User: The target is UPF0102 protein UV61_C0014G0016, from the Patescibacteria group. How does my starting 67-residue minibinder sit on it?

Target: MPANNLPKGKLGETLAADFLKRKGYQILLRNFHCRWGEIDLIAKFQNILIFVEVKTRWGTPFGTPEEAVTPWKIRSLVRTAEYFKMLHPTTPAQMQIDVVAIELNQQGKLLRINHLTNVTG

Starting binder: MSFEEELADLVRSLERYEDPPDERVFRELARLFQRIVEESDGLSEEEIDDLLDRLLAMARRVRARRR

Predicted structure:
């Protein structure tokens, strides 16, 4: 089977990481996995631990806003984040979950980045 | 000894430290987490998740005490 879509998710995550770095975020880890799922990016900003879900859309010429994160995904992210915090007790105690939506055309050219902060509350 | 009893024993043991090293506490919690995930063939997924959620809640409480 040909690997015709190999870099799609990584391109979106790379663009999101670069975007966050430009905004002053410190990227701590990428692609953290545990029993309940994964977190695409983990960052630190102003002594807050930021758990980032990256959403990448290809071929969306309408500029459609990013999809809402489902309740299941929120629960998965929170559990995974708490596990990360247990493993790294020196990180900031205050946390939030963010979404970074990346819109690309079919050729992989960046059309838009949308950063939604603190989507759980 | 059941995982519930081991969790309770771990909590009681850690509460004896008047000035414990926080990293040691979290390392022990992480080890128990891994044991529950890897060595719980007789438990349902819901039972495993319940134990892990309780363990994470304990870690959160211990972390708050470091303040």
């Amino acid at each position: 089977m040909p690997a015709n879509n190999l870099p799609k998710g990584k391109l979106g995550e790379t663009l999101a990481a670069d975007f966050l770095k430009r905004k002053g975020y410190q990227i701590l880890l990428r692609n953290f996995h545990c029993r309940w799922g994964e977190i695409d990016l983990i960052a630190k900003f102003q002594n807050i631990l930021i758990f980032v879900e990256v959403k990448t859309r290809w071929g969306t010429p309408f500029g459609t806003p990013e999809e809402a994160v489902t309740p299941w995904k929120i629960r998965s992210l929170v559990r995974t984040a708490e596990y990360f915090k247990m493993l790294h007790p020196t990180t900031p105690a205050q946390m939030q979950i963010d979404v970074v939506a990346i819109e690309l055309n079919q050729q992989g050219k960046l059309l838009r980045i949308n950063h939604l902060t603190n989507v759980t509350g | 000894m059941s995982f519930e009893e081991e969790l309770a024993d771990l909590v009681r043991s850690l509460e004896r430290y008047e000035d414990p090293p926080d990293e040691r506490v979290f390392r022990e919690l992480a080890r128990l987490f891994q044991r529950i995930v890897e060595e719980s063939d007789g438990l349902s997924e819901e039972e495993i998740d319940d134990l892990l959620d309780r363990l994470l809640a304990m870690a959160r409480r211990v972390r708050a005490r470091r303040r």

Model: Binder helices 2 and 3 form the interface. Their Phe33 and Leu56 rest against target Trp36, Tyr83 and Met86, while acidic side chains pair with target Arg35 and Arg79. Binder Arg63 hydrogen-bonds to the target backbone around Lys85 to Pro92. All structures and outcomes here are computed, not measured.

User: Binder Arg24 has no steady contact, and Asp53 forms a salt bridge with target Arg79. Does p.Arg24Glu with p.Asp53Ala improve binding?

Model: No, predicted binding is far worse, and no reliable pose emerges. Removing the acid beside target Arg79 may contribute. The starting design remains the baseline, the best design so far, on which each variant builds.

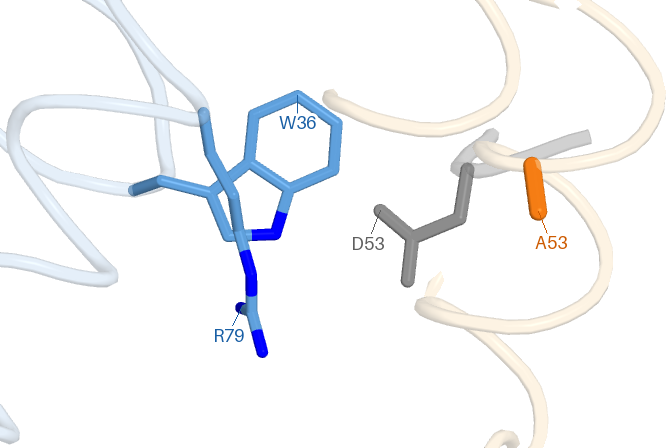
Close-up of p.Asp53Ala, with the old side chain gray, the new one orange, and target Trp36 and Arg79 blue. Dashes in these pictures mark polar contacts in a single prediction; the discussion ignores those that don't recur across predictions.

User: Binder Gln34 grazes target Tyr83, and Leu56 touches target Trp36, Glu82, Tyr83 and Met86. Does p.Gln34Glu with p.Leu56Asn strengthen, weaken or preserve binding?

Model: Strengthens it, by this estimate, so both edits enter the baseline. Glu34 meets target Trp36 and hydrogen-bonds to Tyr83, while Asn56 keeps only target Glu82. Binder Glu45 and Asp49 leave target Arg35 for Arg79, with Asp49 also reaching Arg75. This rearrangement may match the charges better, though neither edit can be credited alone.

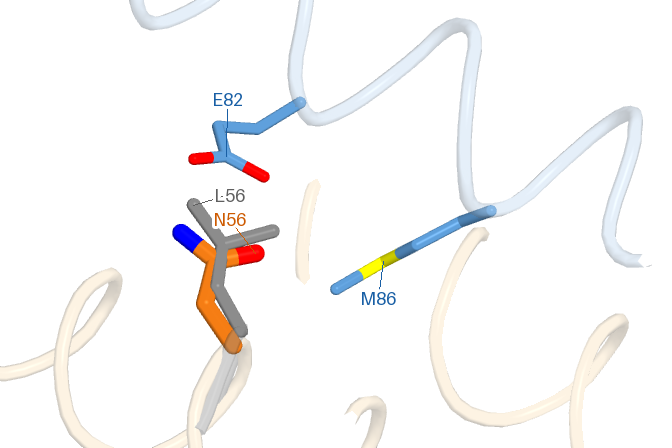
The p.Leu56Asn edit with target Glu82 and Met86, the old binder overlaid on the new pose.

User: Binder Ala30 brushes target Tyr83, Met86 and Leu87, and Asp49 bridges target Arg75 and Arg79. What do p.Ala30Val and p.Asp49Glu do to affinity?

Model: They lower predicted affinity sharply, leaving the binder's placement uncertain. Charge is conserved, so added bulk or length may be the problem. Neither is kept.

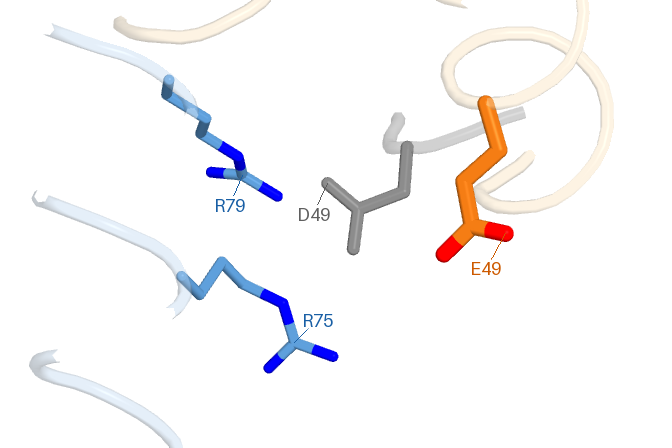
The p.Asp49Glu edit overlaid on the earlier pose, with target Arg75 and Arg79.

User: Binder Glu18 has no steady contact, and Val37 touches target Trp36. Is the variant with p.Glu18Pro and p.Val37Met predicted to bind more strongly?

Model: Yes, it appears to, and it becomes the baseline. Met37 reaches target Trp36 and Arg79, and binder Ala59 gains target Met86. The longer, flexible methionine plausibly fills space, although Pro18, still without a partner, might help by stiffening its loop.

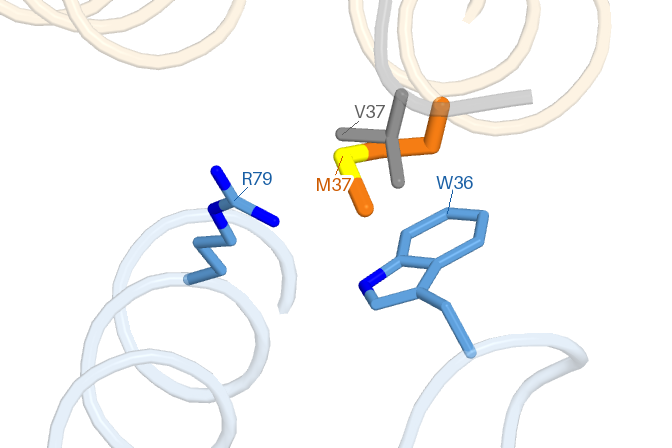
The p.Val37Met edit with target Trp36 and Arg79.

User: Binder Glu45 holds target Arg79 through a salt bridge and a backbone hydrogen bond, and Leu55 touches target Met86. Do p.Glu45Lys and p.Leu55Phe improve binding?

Model: No, modelled binding is much worse, with no dependable pose. Lysine probably repels the target's arginines, and phenylalanine may crowd its methionine. The baseline stands.

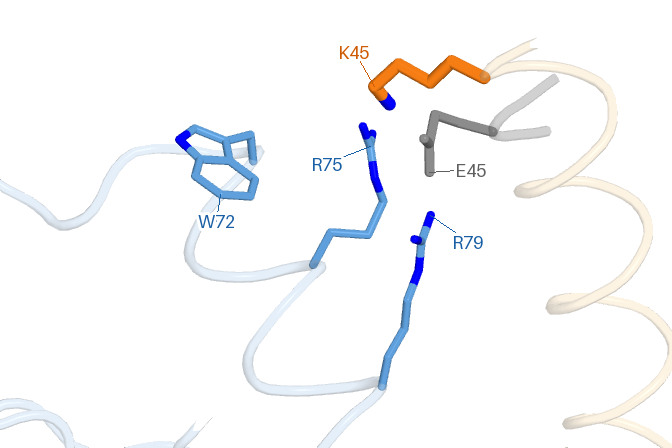
The p.Glu45Lys edit with target Trp72, Arg75 and Arg79.

User: Binder Phe26 rests on target Pro89, and Asp49 pairs with target Arg75 and Arg79. What is your estimate for p.Phe26Ile with p.Asp49Thr?

Model: They weaken binding greatly, by this estimate, and are dropped. Ile26 still touches target Pro89, but Thr49 only hydrogen-bonds to target Arg79. A neutral hydroxyl probably cannot replace the charge, even though binder Glu45 picks up target Arg75.

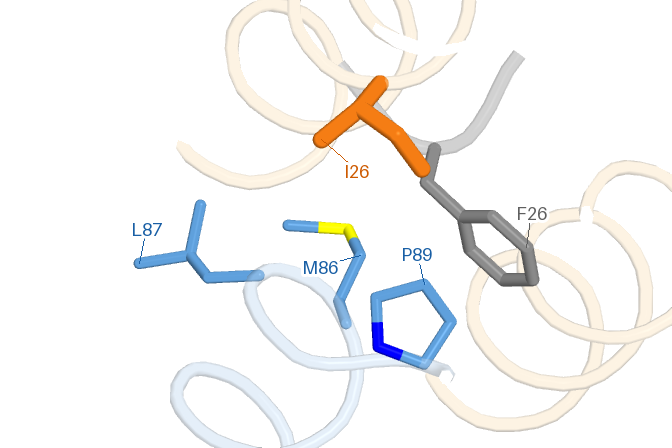
The p.Phe26Ile edit with target Met86, Leu87 and Pro89.

User: Starting from those same contacts, what do p.Phe26Asp and p.Asp49Leu do to affinity?

Model: They lower computed affinity steeply, so neither stays. The pose shifts, Asp26 loses target Pro89, and Leu49 lies against target Val78 and Arg79. The new packing seems a poor trade for the aromatic contact and salt bridges.

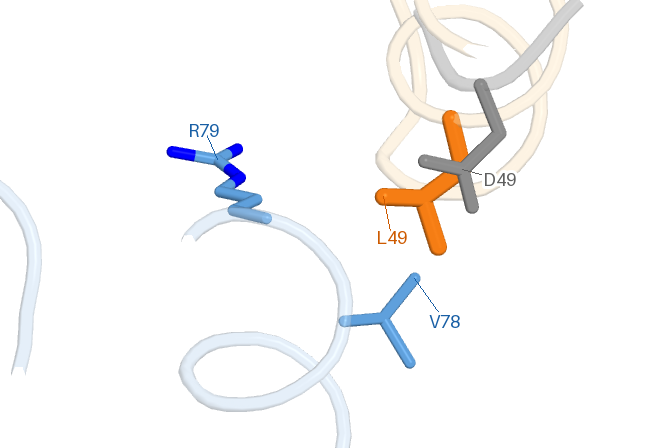
The p.Asp49Leu edit with target Val78 and Arg79, the old binder overlaid on the new pose.

User: Binder Phe33 and Met37 both touch target Trp36 and Arg79, and Phe33 also meets target Tyr83 and Met86. Is p.Phe33Tyr with p.Met37Glu predicted to bind more strongly?

Model: No, it appears far weaker, and the baseline holds. Tyr33 hydrogen-bonds to the backbone of target Arg79, and Glu37 forms a salt bridge with target Arg35. Both stop packing against Arg79, which may outweigh the new polar bonds.

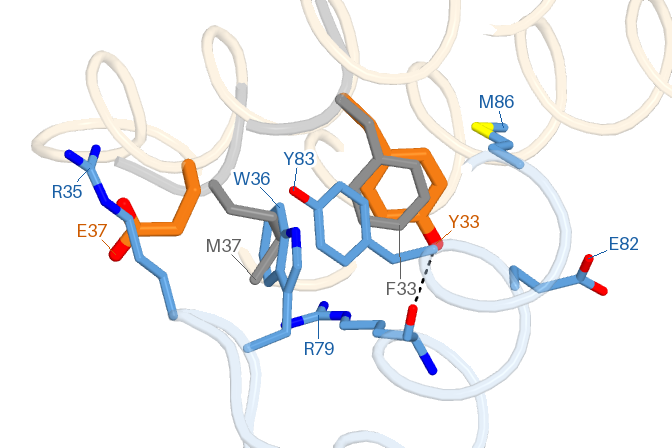
The p.Phe33Tyr and p.Met37Glu edits with target Arg35, Trp36, Arg79, Glu82, Tyr83 and Met86.

User: Binder Ala30 skims target Tyr83, Met86 and Leu87, and Asn56 touches target Glu82. Do p.Ala30Val and p.Asn56His improve binding?

Model: No, predicted binding falls a long way, and both are discarded. Val30 presses on target Met86 and Leu87, His56 meets target Lys85, and binder Phe33 loses target Trp36 and Arg79. The larger side chains may prop the surfaces apart.

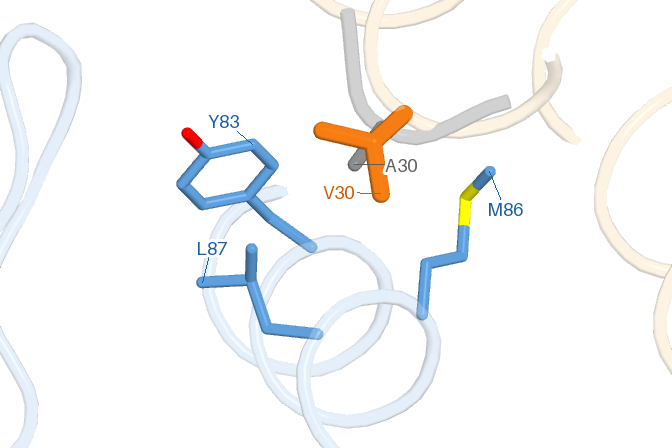
The p.Ala30Val edit with target Tyr83, Met86 and Leu87.

User: Binder Val11, in helix 1, and Pro20, in a loop, make no lasting target contact. Do p.Val11Ala and p.Pro20Met strengthen, weaken or preserve binding?

Model: They strengthen it, by this estimate, and join the baseline. Neither new residue engages the target, so the contacts do not explain the gain.

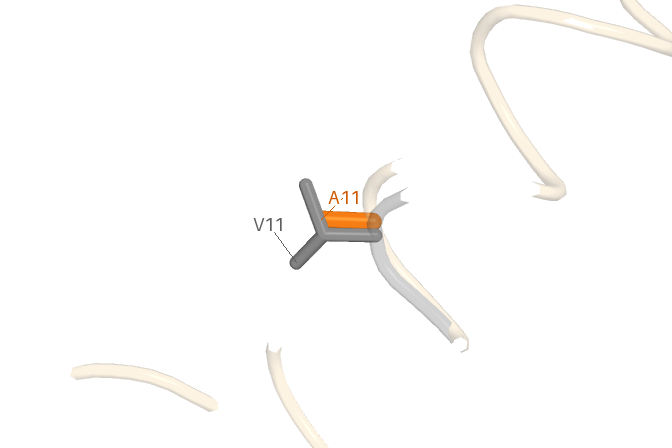
The p.Val11Ala edit, with no target residue near enough to draw.

User: Binder Glu38 forms a salt bridge with target Arg35, and Asn56 touches target Glu82. What do p.Glu38Lys and p.Asn56Leu do to affinity?

Model: They lower expected affinity greatly and are not kept. Leu56 adds contact with target Met86, but Lys38 puts a positive charge beside target Arg35. Repulsion is a likely cost, though restoring leucine may also hurt.

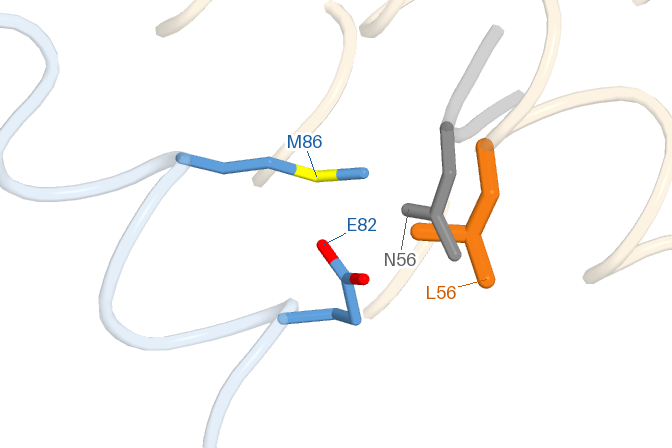
The p.Asn56Leu edit with target Glu82 and Met86.

User: Binder Met37 touches target Trp36 and Arg79, while Glu45 touches target Arg75 and pairs with Arg79. Is p.Met37Phe with p.Glu45Asn predicted to bind more strongly?

Model: No, it appears much weaker, leaving the baseline unchanged. Phe37 lies against target Arg35 and Trp36, and Asn45 hydrogen-bonds to target Arg79 without a salt bridge. Losing both packing and charge around that arginine probably matters.

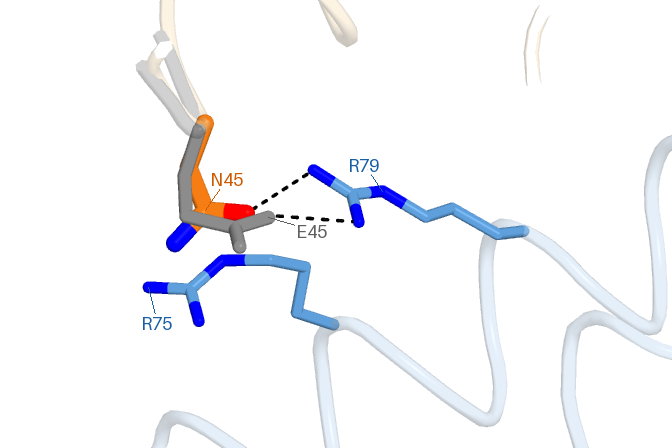
The p.Glu45Asn edit with target Arg75 and Arg79.

User: Binder Phe33 nestles among target Trp36, Arg79, Glu82, Tyr83 and Met86, and Glu45 pairs with target Arg79. Do p.Phe33Glu and p.Glu45Leu improve binding?

Model: No, computed binding is far worse, without a trustworthy pose. The edits would put charge into a largely hydrophobic site and remove it beside an arginine, both plausible penalties. Neither carries forward.

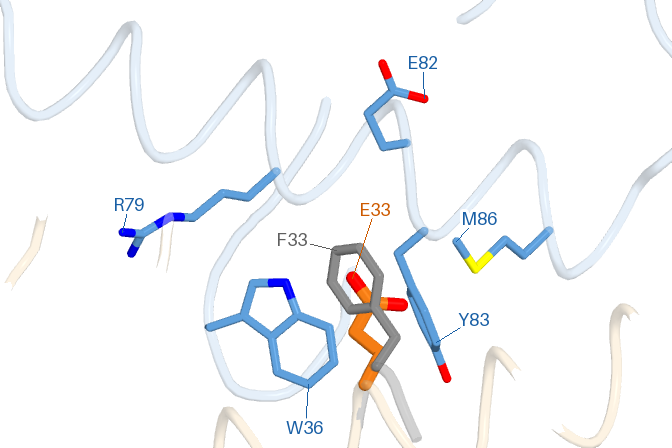
The p.Phe33Glu edit overlaid on the earlier pose, with target Trp36, Arg79, Glu82, Tyr83 and Met86.

User: Binder Leu29 grazes target Met86, while Glu34 touches target Trp36 and hydrogen-bonds to Tyr83. What is your estimate for p.Leu29Ile with p.Glu34Trp?

Model: They weaken binding severely, by this estimate, and the pose is unresolved. Tryptophan may be too bulky and cannot accept that hydrogen bond, while isoleucine may disturb the helix. The baseline stays.

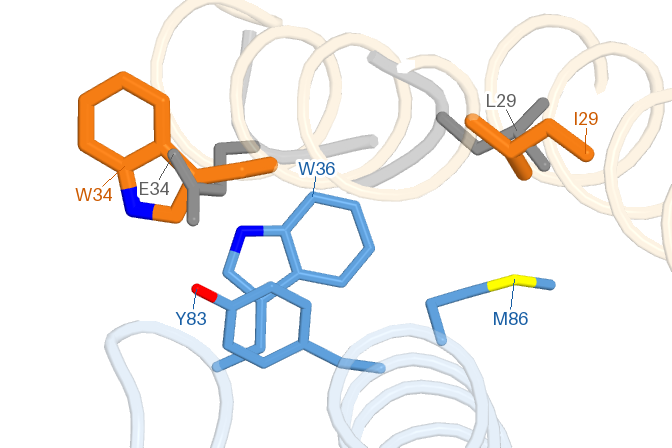
The p.Glu34Trp and p.Leu29Ile edits with target Trp36, Tyr83 and Met86.

User: Binder Phe33 and Glu34 share target Trp36 and Tyr83 as partners. What do p.Phe33Tyr and p.Glu34Arg do to affinity?

Model: They lower predicted affinity and are set aside. Tyr33 again trades packing against target Arg79 for a bond to its backbone. Arg34 touches target Tyr83 but loses the hydrogen bond and the Trp36 contact. Either change could be responsible.

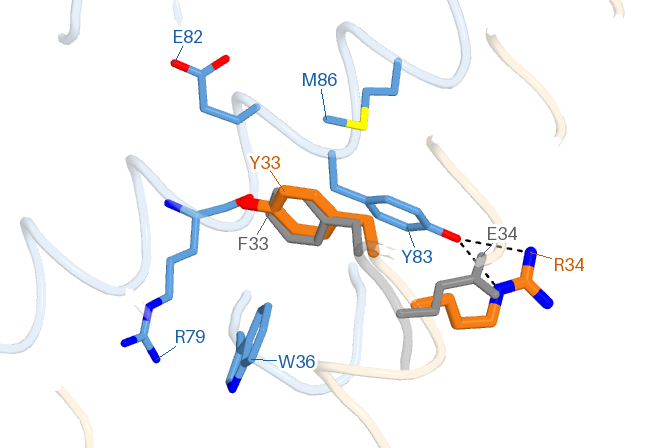
The p.Phe33Tyr and p.Glu34Arg edits with target Trp36, Arg79, Glu82, Tyr83 and Met86.

User: Binder Leu29 brushes target Met86, and Leu52 lies against target Arg79. Is p.Leu29Thr with p.Leu52Glu predicted to bind more strongly?

Model: No, it appears far weaker and finds no convincing pose. An acid near arginine looks attractive, but these leucines may also support the binder's own core. The baseline keeps them.

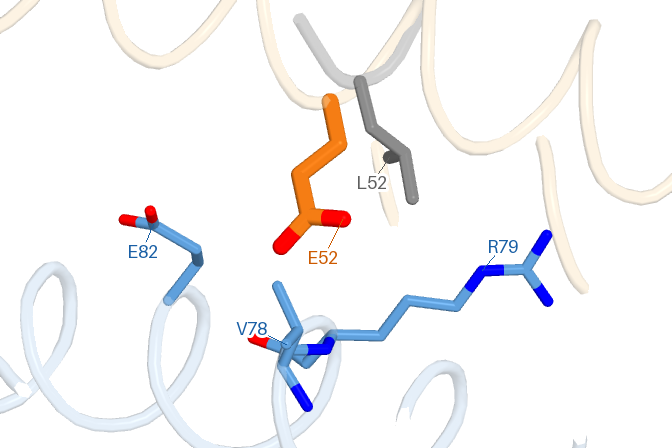
The p.Leu52Glu edit overlaid on the earlier pose, with target Val78, Arg79 and Glu82.

User: Binder Ala30 lightly meets target Tyr83, Met86 and Leu87, and Asn56 touches target Glu82. Do p.Ala30Gly and p.Asn56Gly improve binding?

Model: No, modelled binding is worse, so neither is adopted. The glycines only skim the target, and binder Arg60 pairs with target Glu82 but approaches the positive Lys85. Glycine may loosen both the packing and the helices.

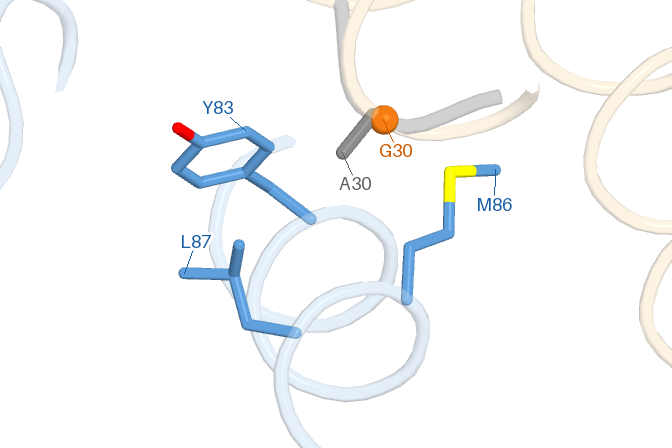
The p.Ala30Gly edit with target Tyr83, Met86 and Leu87.

User: Binder Ala30 has those same light contacts, and Glu45 pairs with target Arg79. Do p.Ala30Trp and p.Glu45Leu strengthen, weaken or preserve binding?

Model: They weaken it greatly, by this estimate, and the binder cannot be placed reliably. Tryptophan probably overfills a tight space, while leucine cannot form the salt bridge. Both are dropped.

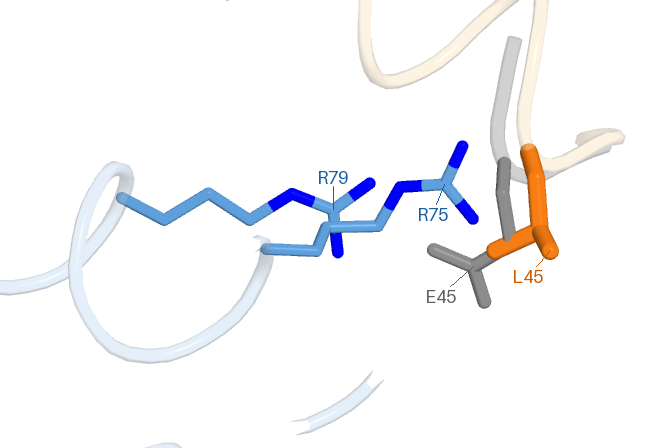
The p.Glu45Leu edit overlaid on the earlier pose, with target Arg75 and Arg79.

User: Which design is best overall?

Model: The baseline carrying p.Val11Ala, p.Glu18Pro, p.Pro20Met, p.Gln34Glu, p.Val37Met and p.Leu56Asn. It is predicted to bind far better than the start, with a confidently modelled interface.

Final binder: MSFEEELADLARSLERYPDMPDERVFRELARLFERIMEESDGLSEEEIDDLLDRLNAMARRVRARRR

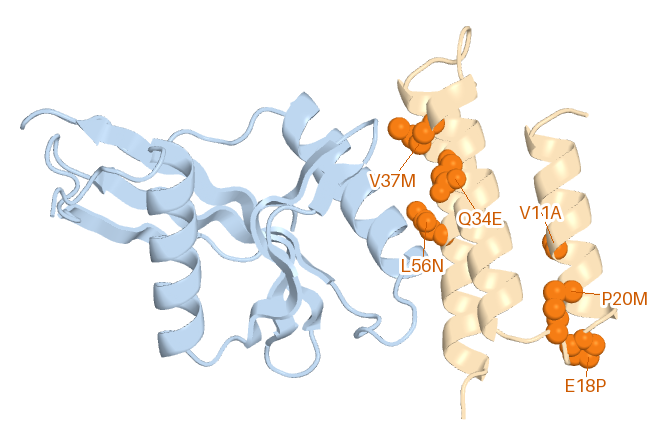
The whole final complex, with the target pale blue, the binder pale orange and side chains that differ from the start as orange spheres.

User: What does this target want from a binder?

Model: Because the edits come in pairs, preferences at single positions are inferences. The predictions favor a hydrophobic center, with binder Phe33 against target Trp36, Tyr83 and Met86, and binder Met37, Ile48 and Leu52 around target Arg79. Binder Leu55 and Ala59 also cover target Met86, while binder Phe26 rests on target Pro89 and binder Arg63 hydrogen-bonds to the surrounding backbone.

Around that center, they favor acids: binder Glu45 and Asp49 facing target Arg75 and Arg79, Glu38 facing target Arg35, and Glu34 bonding to target Tyr83. They also favor a small alanine at binder position 30 and a compact, polar asparagine at 56. They disfavor neutralizing or reversing those acids, enlarging position 30, placing glycine at 30 and 56, and trading central packing for polar groups.